The starting design was a 126-residue nanobody set against the bacterial small ribosomal subunit protein uS8, both numbered here sequentially along the chain.

Target: MVMVDPISDMLIRIKNAQAVRHEQVSMPFSKMKWAVASILKDTGYVSDIERKKKPAKPGRLVSAGADSEKKSEHEHLILTLKYQQGLGAVSGMKMVSKPSRRMYLKTNEIHPVRSGHGIAILSTSKGVMSSREAKKQGLGGEIICEVW

Starting nanobody: QVQLVESGGGLVQAGGSLRLSCAASGNNISILLGGWYRQTPGSQRELVATINLADPNYAGNTNYVDSVKGRFTISGDNAKNTVYLQMSSLKPEDTAVYYCNLFINEYDVNIYETYWGQGTQVTVSS

Modelled complex:
């Protein structure tokens, strides 16, 4: 009935890895996940991020010639998790914009998340950035999610 | 507003058993991750057990701290919005306040949030 969107899935993977005290979590790469992860790193929710390529599983069949060509390429996003007082740094998230419902904010509509203890992630004309950075630059944008 | 109700703690002799329950109140919610932590005075809360209830790739997955493996079992029932910790072969060093920790999807507001229970005392006498 309800499908988990890619960013919600990303959060769930982070939360699960935090709960079991893993150092890192891996997930399929996408440009949007990378943009969100970059903001999580810059704002202190994770300590590092990496983009790595991994080959497809062994057992390939490769045809020589122009009539068949198969390239197997899997990119992964790897986040190095951060812990504070034995607990994972990410505690929650609100999904604000969905493909069926977009939420746009003007600069003066950007408000603190969780009384300043969280961030919002916006898609602006100058790229995906935190609400704090968007406000500093005088930019509005589509609010994607809030994290705290 | 979601609230957690913990129950099942108390005093038990070494070697005994207890079953802790943590029920989440709220409409249109689901538990994605459940966990139990414990704390003794002067120490930080420590992880005891976790369970992934909602992700199809991780459903039913559990994890335990080494000191309780083979003795404690975490389980969950999303139809009842409840997570359990079955504790067996209890030892005096298991004495602590036990806190449930649930990561919950609140569908009506599109919020994913971590909630803590109030804590329940487990005391294991020798």
């Amino acid at each position: 009935m309800v499908m988990v969107d890619p960013i919600s899935d990303m959060l769930i993977r982070i939360k699960n890895a935090q709960a079991v005290r893993h150092e890192q979590v891996s997930m399929p790469f996408s440009k949007m996940k990378w943009a969100v992860a970059s903001i999580l790193k810059d704002t202190g929710y994770v300590s590092d991020i990496e983009r790595k390529k991994k080959p497809a599983k062994p057992g390939r069949l490769v045809s020589a010639g122009a009539d068949s060509e198969k390239k197997s390429e899997h990119e992964h996003l790897i986040l190095t998790l951060k812990y504070q007082q034995g607990l994972g740094a990410v505690s929650g998230m609100k999904m604000v914009s969905k493909p069926s419902r977009r939420m746009y904010l003007k600069t003066n509509e950007i408000h603190p998340v969780r009384s300043g203890h969280g961030i919002a992630i916006l898609s602006t004309s100058k790229g995906v950035m935190s609400s704090r950075e968007a406000k500093k630059q005088g930019l509005g944008g589509e609010i994607i999610c809030e994290v705290w | 507003q979601v609230q957690l109700v913990e129950s099942g703690g108390g005093l038990v002799q070494a070697g005994g058993s207890l079953r802790l329950s943590c029920a989440a109140s709220g409409n249109n919610i689901s538990i994605l991750l459940g966990g139990w932590y414990r704390q003794t005075p002067g120490s930080q809360r420590e992880l005891v057990a976790t369970i992934n209830l909602a992700d199809p790739n991780y459903a039913g997955n559990t994890n335990y701290v080494d000191s309780v493996k083979g003795r404690f079992t975490i389980s969950g029932d999303n139809a009842k919005n409840t997570v359990y910790l079955q504790m067996s072969s209890l030892k005096p060093e298991d004495t602590a306040v036990y806190y449930c920790n649930l990561f919950i999807n609140e569908y009506d507001v599109n919020i994913y949030e971590t909630y803590w229970g109030q804590g329940t005392q487990v005391t294991v006498s020798s």

Nothing described here was made or tested in a laboratory; the structures and the effects on binding are all predictions.

The nanobody's CDR3 ran alongside a target strand, with Asn110, Tyr112 and Thr114 making backbone hydrogen bonds to the target's Met95, Met93 and Ser91, respectively. Between them, Ile111 lay against target Lys94 and Trp148, while Glu113 formed a salt bridge with target Arg114 and a hydrogen bond to Trp148. The binder's Leu32, Leu33, Thr50, Asn63 and Phe103 covered a helical stretch of the target from Leu11 to Val20, and its framework Trp116 rested on target Leu87.

The first mutant changed tyrosine 58 to aspartate, phenylalanine 103 to tryptophan and tyrosine 112 to isoleucine, and ranked far lower than the start. It could not be placed reliably on the target. Tyr112 had hydrogen-bonded to target Ser8 and lain against Leu11, Met93 and Met95, while Phe103 had touched target Leu11 and Lys15. Shrinking one ring and enlarging the other may have spoiled their shared fit. Tyr58, in CDR2, had no persistent contact to lose.

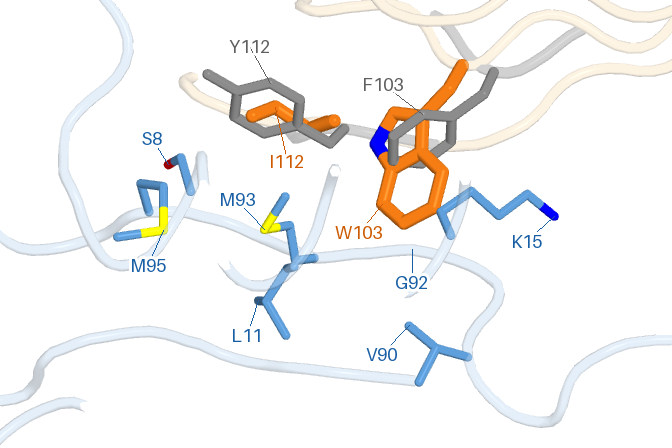
Tyrosine 112 to isoleucine and phenylalanine 103 to tryptophan near target Ser8, Leu11, Lys15 and Met93, with old side chains gray, new ones orange and target residues blue. Dashes in these pictures mark polar contacts in a single prediction; some don't hold up in repeat predictions, and the text doesn't count them.

With threonine 50 to asparagine, asparagine 52 to phenylalanine and tyrosine 112 to phenylalanine, the modelled interface improved. In CDR2, Asn50 hydrogen-bonded to the backbone of target Ala19, which threonine had simply leaned on. Phe52 spread over target Asn16, Ala19 and Val20, where asparagine had only grazed Asn16. Phe112, lacking the hydroxyl, gave up the bond to target Ser8 and settled against Ile12 and Met93, keeping its backbone bond. The binder's Leu33 also shifted from target Lys15 and Asn16 to Ala19. Fuller coverage of the helix is a plausible explanation, though no single change can be credited. This became the best design so far.

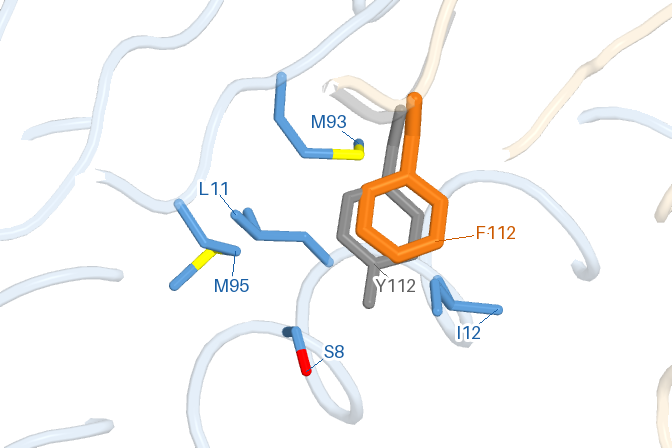
Tyrosine 112 to phenylalanine, among target Ser8, Leu11, Ile12, Met93 and Met95.

Changing valine 109 to glycine, asparagine 110 to serine and phenylalanine 112 to histidine was computed to be strongly unfavorable, and no dependable pose emerged. Histidine is more polar than phenylalanine and probably suited target Ile12 and Met93 poorly. Glycine and a shorter side chain may also have loosened the segment paired with target Met95.

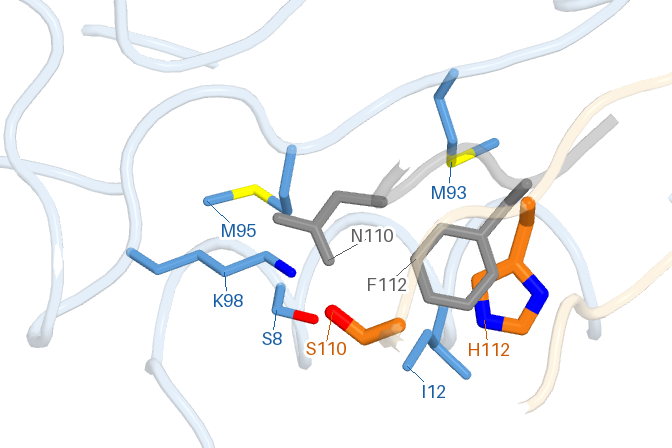
Phenylalanine 112 to histidine and asparagine 110 to serine, near target Ile12, Met93 and Met95.

A mutant carrying phenylalanine 52 to tyrosine, valine 109 to aspartate and asparagine 110 to glutamate ranked lower. Tyr52 gained a hydrogen bond to the backbone of target Asn16 but left Ala19 and Val20. Glu110 kept the backbone pairing and reached target Lys98 in a salt bridge, yet its packing against Met95 was gone. Asp109, like valine, hardly met target Lys94. The new polar contacts apparently did not repay the lost nonpolar ones.

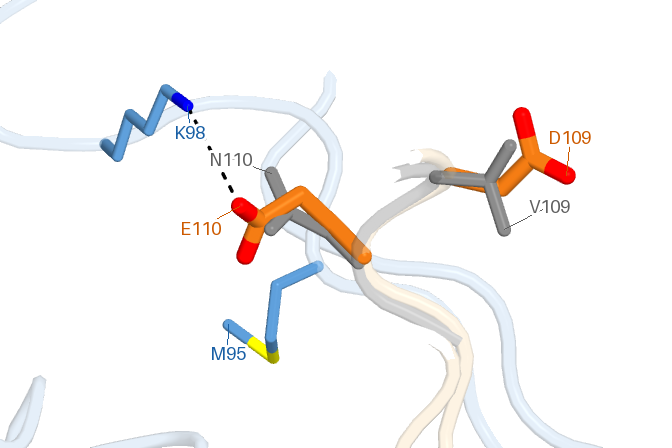
Asparagine 110 to glutamate and valine 109 to aspartate, with target Met95 and Lys98.

The modelled interaction got weaker with isoleucine 111 to glutamine and glutamate 113 to isoleucine. Gln111 kept the old contacts with target Lys94 and Trp148. Ile113 still touched Trp148 but could neither hydrogen-bond to it nor pair with target Arg114, which seems the likelier cost. The neighboring Thr114 of the binder also lost its packing against target Ser91.

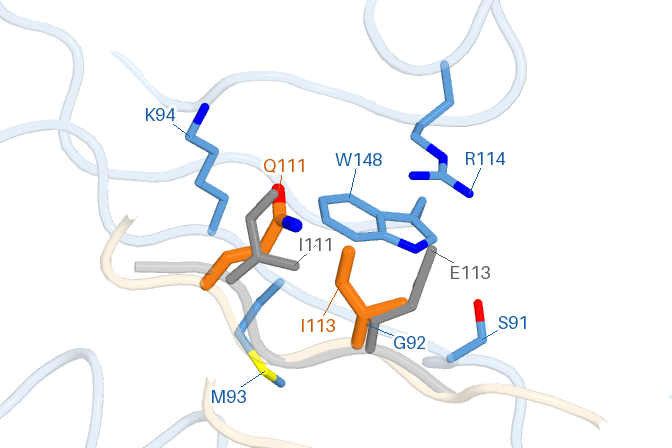
Glutamate 113 to isoleucine and isoleucine 111 to glutamine, near target Lys94, Arg114 and Trp148.

Tyrosine 58 to arginine, asparagine 110 to glutamine and glutamate 113 to methionine together made the modelled interface deteriorate sharply. Met113 lay against target Arg114 and Trp148, but without a carboxylate it formed neither the salt bridge nor the hydrogen bond. Gln110 retained only its backbone bond to target Met95, and Arg58 found no lasting partner. The binder's Phe103 and Thr114 also lost packing against target Met93 and Ser91, suggesting a looser fit along the whole strand.

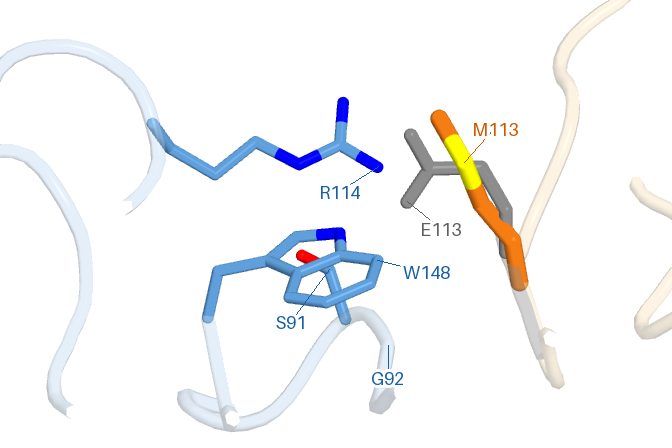
Glutamate 113 to methionine, beside target Arg114 and Trp148.

The pairing of tyrosine 58 to phenylalanine with phenylalanine 112 to isoleucine was computed to be unfavorable. Position 58 brushed target Asn16 either way. Ile112 kept its contact with target Ile12 and its backbone bond to Met93, but no longer rested against that methionine. Hydrophobicity alone seemed insufficient here; a ring probably spans the two residues better than a short, branched chain.

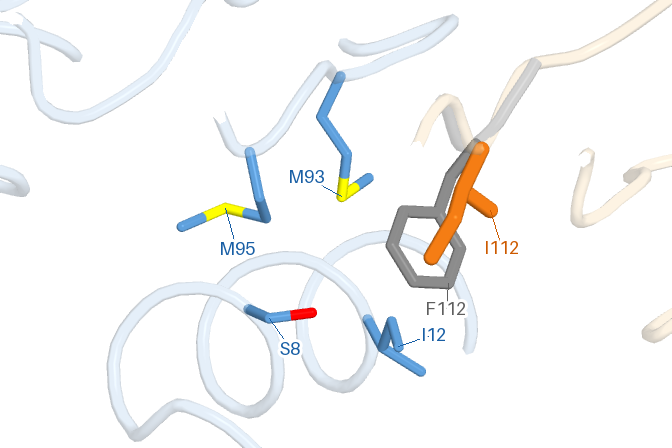
Phenylalanine 112 to isoleucine, near target Ile12 and Met93.

Next came glycine 34 to alanine, proline 56 to glycine and threonine 114 to phenylalanine, which ranked much lower and yielded no trustworthy pose. Thr114 had fitted against target Ser91 and hydrogen-bonded to its backbone through both main chain and hydroxyl. Phenylalanine lacks that hydroxyl and may have been too bulky. The other two positions had no regular target contact, though they could have affected loop shape.

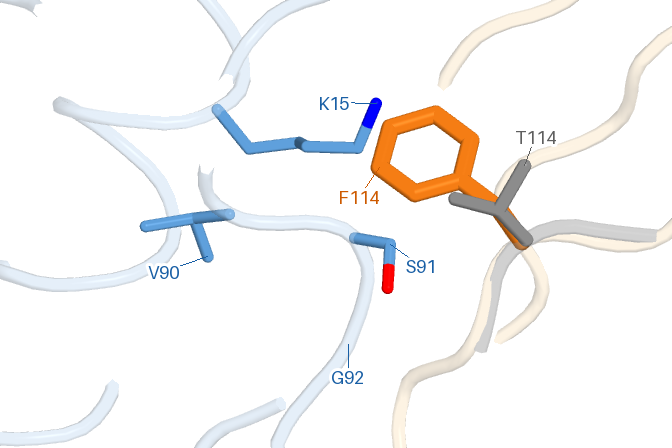
Threonine 114 to phenylalanine, laid onto the earlier design's pose, near target Lys15 and Ser91.

With leucine 33 to tyrosine, aspartate 55 to valine and tyrosine 58 to glutamate, the modelled interaction weakened. Tyr33, in CDR1, kept target Ala19 and added both packing and a hydrogen bond to the backbone at Lys15, while Asn110 gained a bond to the backbone of target Met95. However, Val55 could only lean on target Asn16, to which aspartate had hydrogen-bonded, and Glu58 lost tyrosine's faint touch there. The losses around Asn16 may have outweighed the gains.

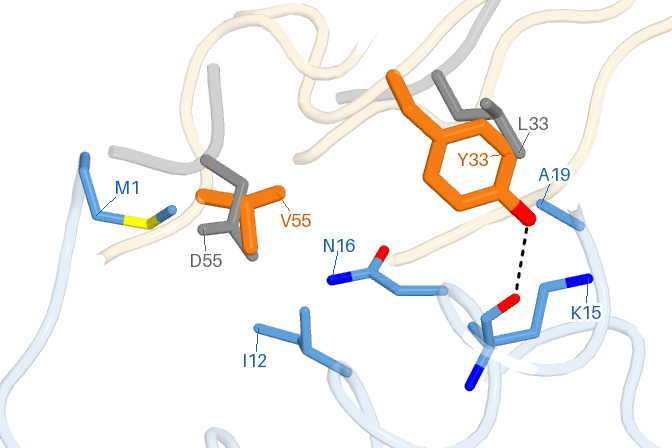
Leucine 33 to tyrosine and aspartate 55 to valine, near target Lys15, Asn16 and Ala19.

The modelled interface deteriorated badly with asparagine 50 to methionine and glutamate 113 to tyrosine, leaving the nanobody's position uncertain. Methionine cannot supply the hydrogen bond to the backbone of target Ala19, and tyrosine carries no charge to answer target Arg114, so polar anchors were presumably lost on both helix and strand sides.

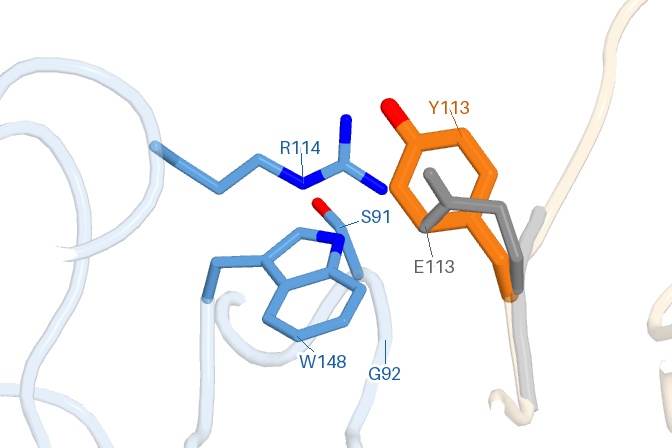
Glutamate 113 to tyrosine, with target Arg114 and Trp148.

Combining leucine 32 to isoleucine, glutamate 113 to tyrosine and threonine 114 to valine also ranked far lower, again without a credible pose. Leu32 had only skimmed target Ile12, which points suspicion toward CDR3. Valine has threonine's shape but no hydroxyl for target Ser91, and the charge facing target Arg114 was removed with it.

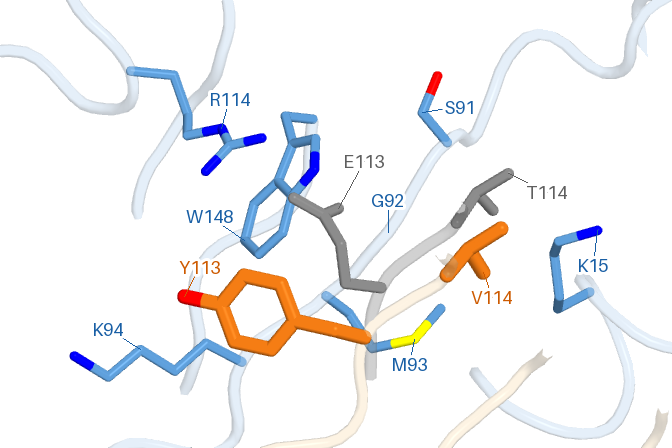
Glutamate 113 to tyrosine and threonine 114 to valine, near target Ser91, Arg114 and Trp148.

Asparagine 50 to tyrosine, together with phenylalanine 112 to arginine, was computed to be highly unfavorable. With no reliable complex to inspect, one can only infer that a charge was unwelcome between target Ile12 and Met93, or that a large ring could not replace the compact amide bonded to target Ala19.

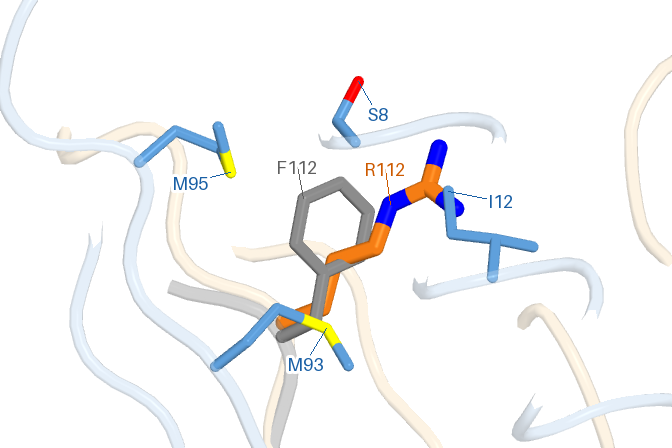
Phenylalanine 112 to arginine, laid onto the earlier design's pose, near target Ile12 and Met93.

The modelled interaction became much weaker with leucine 32 to phenylalanine, phenylalanine 52 to asparagine and phenylalanine 103 to glycine, and the docking was unresolved. This mutant removed the ring covering target Asn16, Ala19 and Val20, as well as the ring against target Lys15 and Met93. A new ring at the marginal position 32 evidently did not compensate.

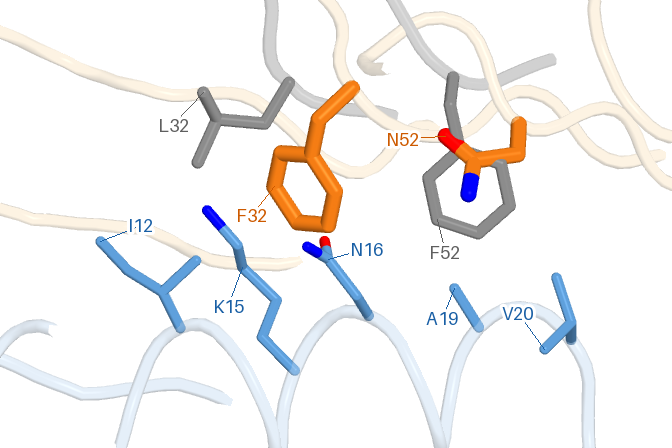
Phenylalanine 52 to asparagine and leucine 32 to phenylalanine, along the target helix from Ile12 to Val20.

A mutant with phenylalanine 103 to aspartate and threonine 114 to serine ranked far lower. Asp103 formed a salt bridge with target Lys15, replacing the ring's packing against Lys15 and Met93. Ser114 kept the main-chain pairing with target Ser91 but lost the packing and, despite having a hydroxyl, the side-chain bond. Threonine's methyl group may help hold that hydroxyl in place, and an ion pair seemed a poor exchange for these contacts.

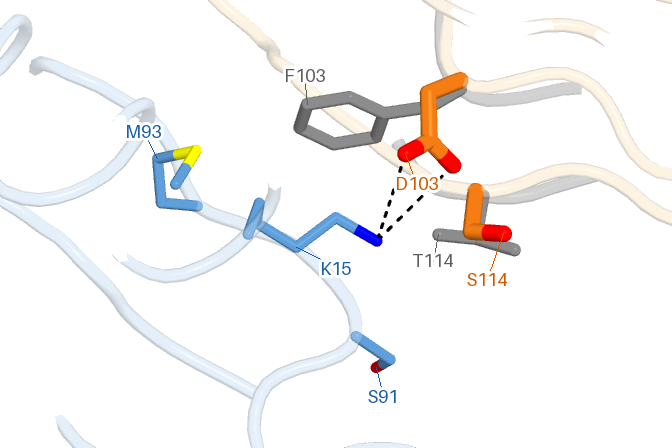
Threonine 114 to serine and phenylalanine 103 to aspartate, with target Lys15, Ser91 and Met93.

Changing leucine 32 to glutamine, phenylalanine 103 to glycine and glutamate 113 to glutamine made the modelled interface deteriorate severely, and no convincing placement was found. Glutamine preserves glutamate's size but not the charge that paired with target Arg114. Since glycine also removed the ring beside target Lys15 and Met93, the cost of that charge cannot be separated out.

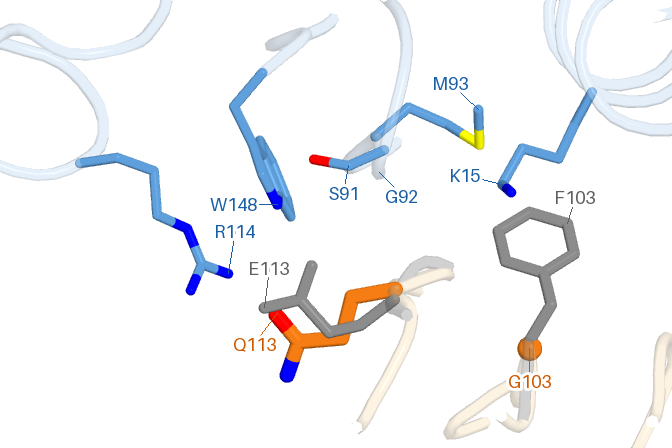
Glutamate 113 to glutamine and phenylalanine 103 to glycine, laid onto the earlier design's pose, near target Lys15, Met93, Arg114 and Trp148.

With leucine 33 to isoleucine and asparagine 105 to tyrosine, the modelled interaction got stronger. Ile33 sat on target Ala19 as leucine had, and position 105, in CDR3, stayed without a steady partner. The visible gain was an extra hydrogen bond from Asn110 to the backbone of target Met95, but that had also appeared in a lower-ranked mutant, so the contacts explain little. Both changes were carried forward.

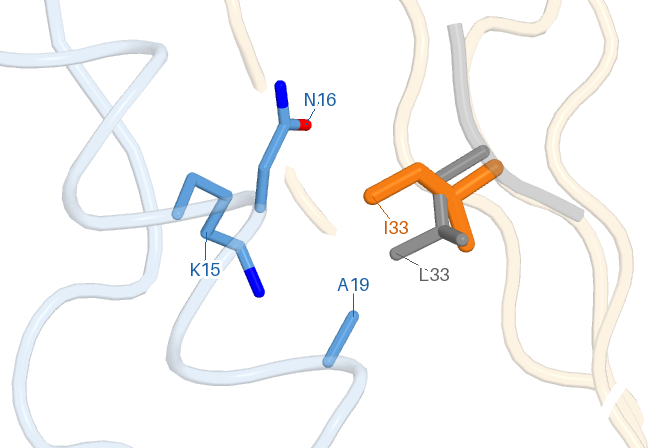
Leucine 33 to isoleucine, near target Lys15, Asn16 and Ala19.

Asparagine 57 to aspartate, tyrosine 107 to proline and isoleucine 111 to threonine gave a mutant that ranked higher again and became the best design so far. Positions 57 and 107 made no sustained target contact before or after, and Thr111 kept target Trp148 while letting go of Lys94. The contacts do not account for the gain, although proline might have stiffened CDR3 in a suitable shape.

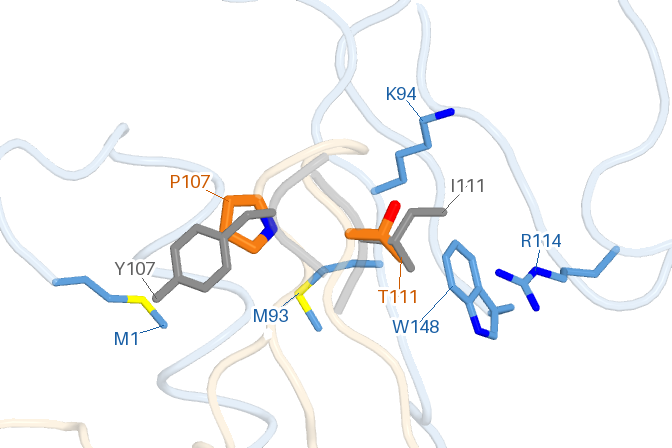
Isoleucine 111 to threonine and tyrosine 107 to proline, with target Met1, Lys94 and Trp148.

Leucine 32 to tyrosine with threonine 111 to aspartate was computed to be markedly unfavorable. Tyr32 lost leucine's slight touch on target Met1. Asp111 traded target Trp148 for Lys94 without forming a salt bridge, and Glu113 lost its hydrogen bond to Trp148. A second carboxylate so close to Glu113 may have disturbed that site, and a new contact between Ile33 and target Lys15 did not make up for it.

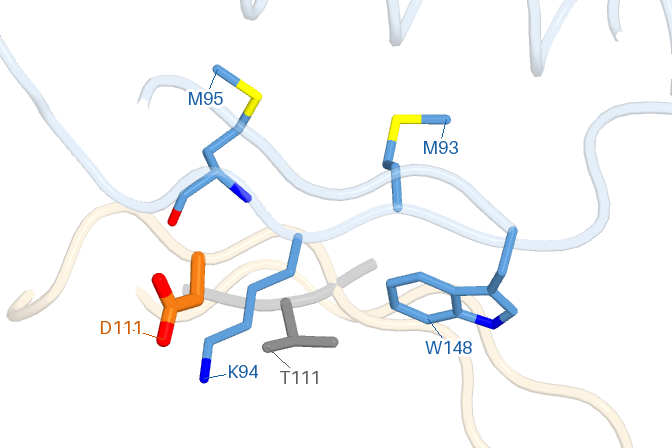
Threonine 111 to aspartate, near target Lys94 and Trp148.

The best design overall was therefore the one carrying Ile33, Asn50, Phe52, Asp57, Tyr105, Pro107, Thr111 and Phe112. It ranked far higher than the start, and its interface was predicted with confidence.

Final nanobody: QVQLVESGGGLVQAGGSLRLSCAASGNNISILIGGWYRQTPGSQRELVANIFLADPDYAGNTNYVDSVKGRFTISGDNAKNTVYLQMSSLKPEDTAVYYCNLFIYEPDVNTFETYWGQGTQVTVSS

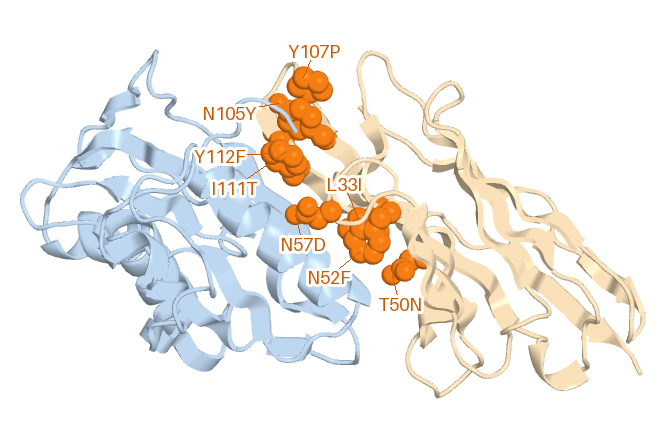
The final complex, with the target pale blue, the binder pale orange and the side chains that differ from the start as orange spheres.

For this target, the predictions favored a CDR3 paired backbone to backbone with target Ser91, Met93 and Met95. Along it, they preferred Asn110 against target Met95, a compact uncharged residue at 111 against target Trp148, an aromatic ring at 112 between target Ile12 and Met93, glutamate at 113 for target Arg114 and Trp148, and threonine at 114 against target Ser91. On the helix side, they favored Phe103 beside target Lys15, an aliphatic residue at 33 and Asn50 at target Ala19, Phe52 across target Asn16, Ala19 and Val20, and Asp55 bonded to target Asn16. Framework Tyr37 and Trp116 completed the interface at target Leu87, as did Gln44 at target Gln85.

Because changes always came in groups, these preferences remain inferences. The predictions argued against removing the binder's charge at 113, replacing Thr114 or Phe103, putting histidine, arginine or isoleucine at 112, placing large residues at 50, and trading snug packing for a new salt bridge.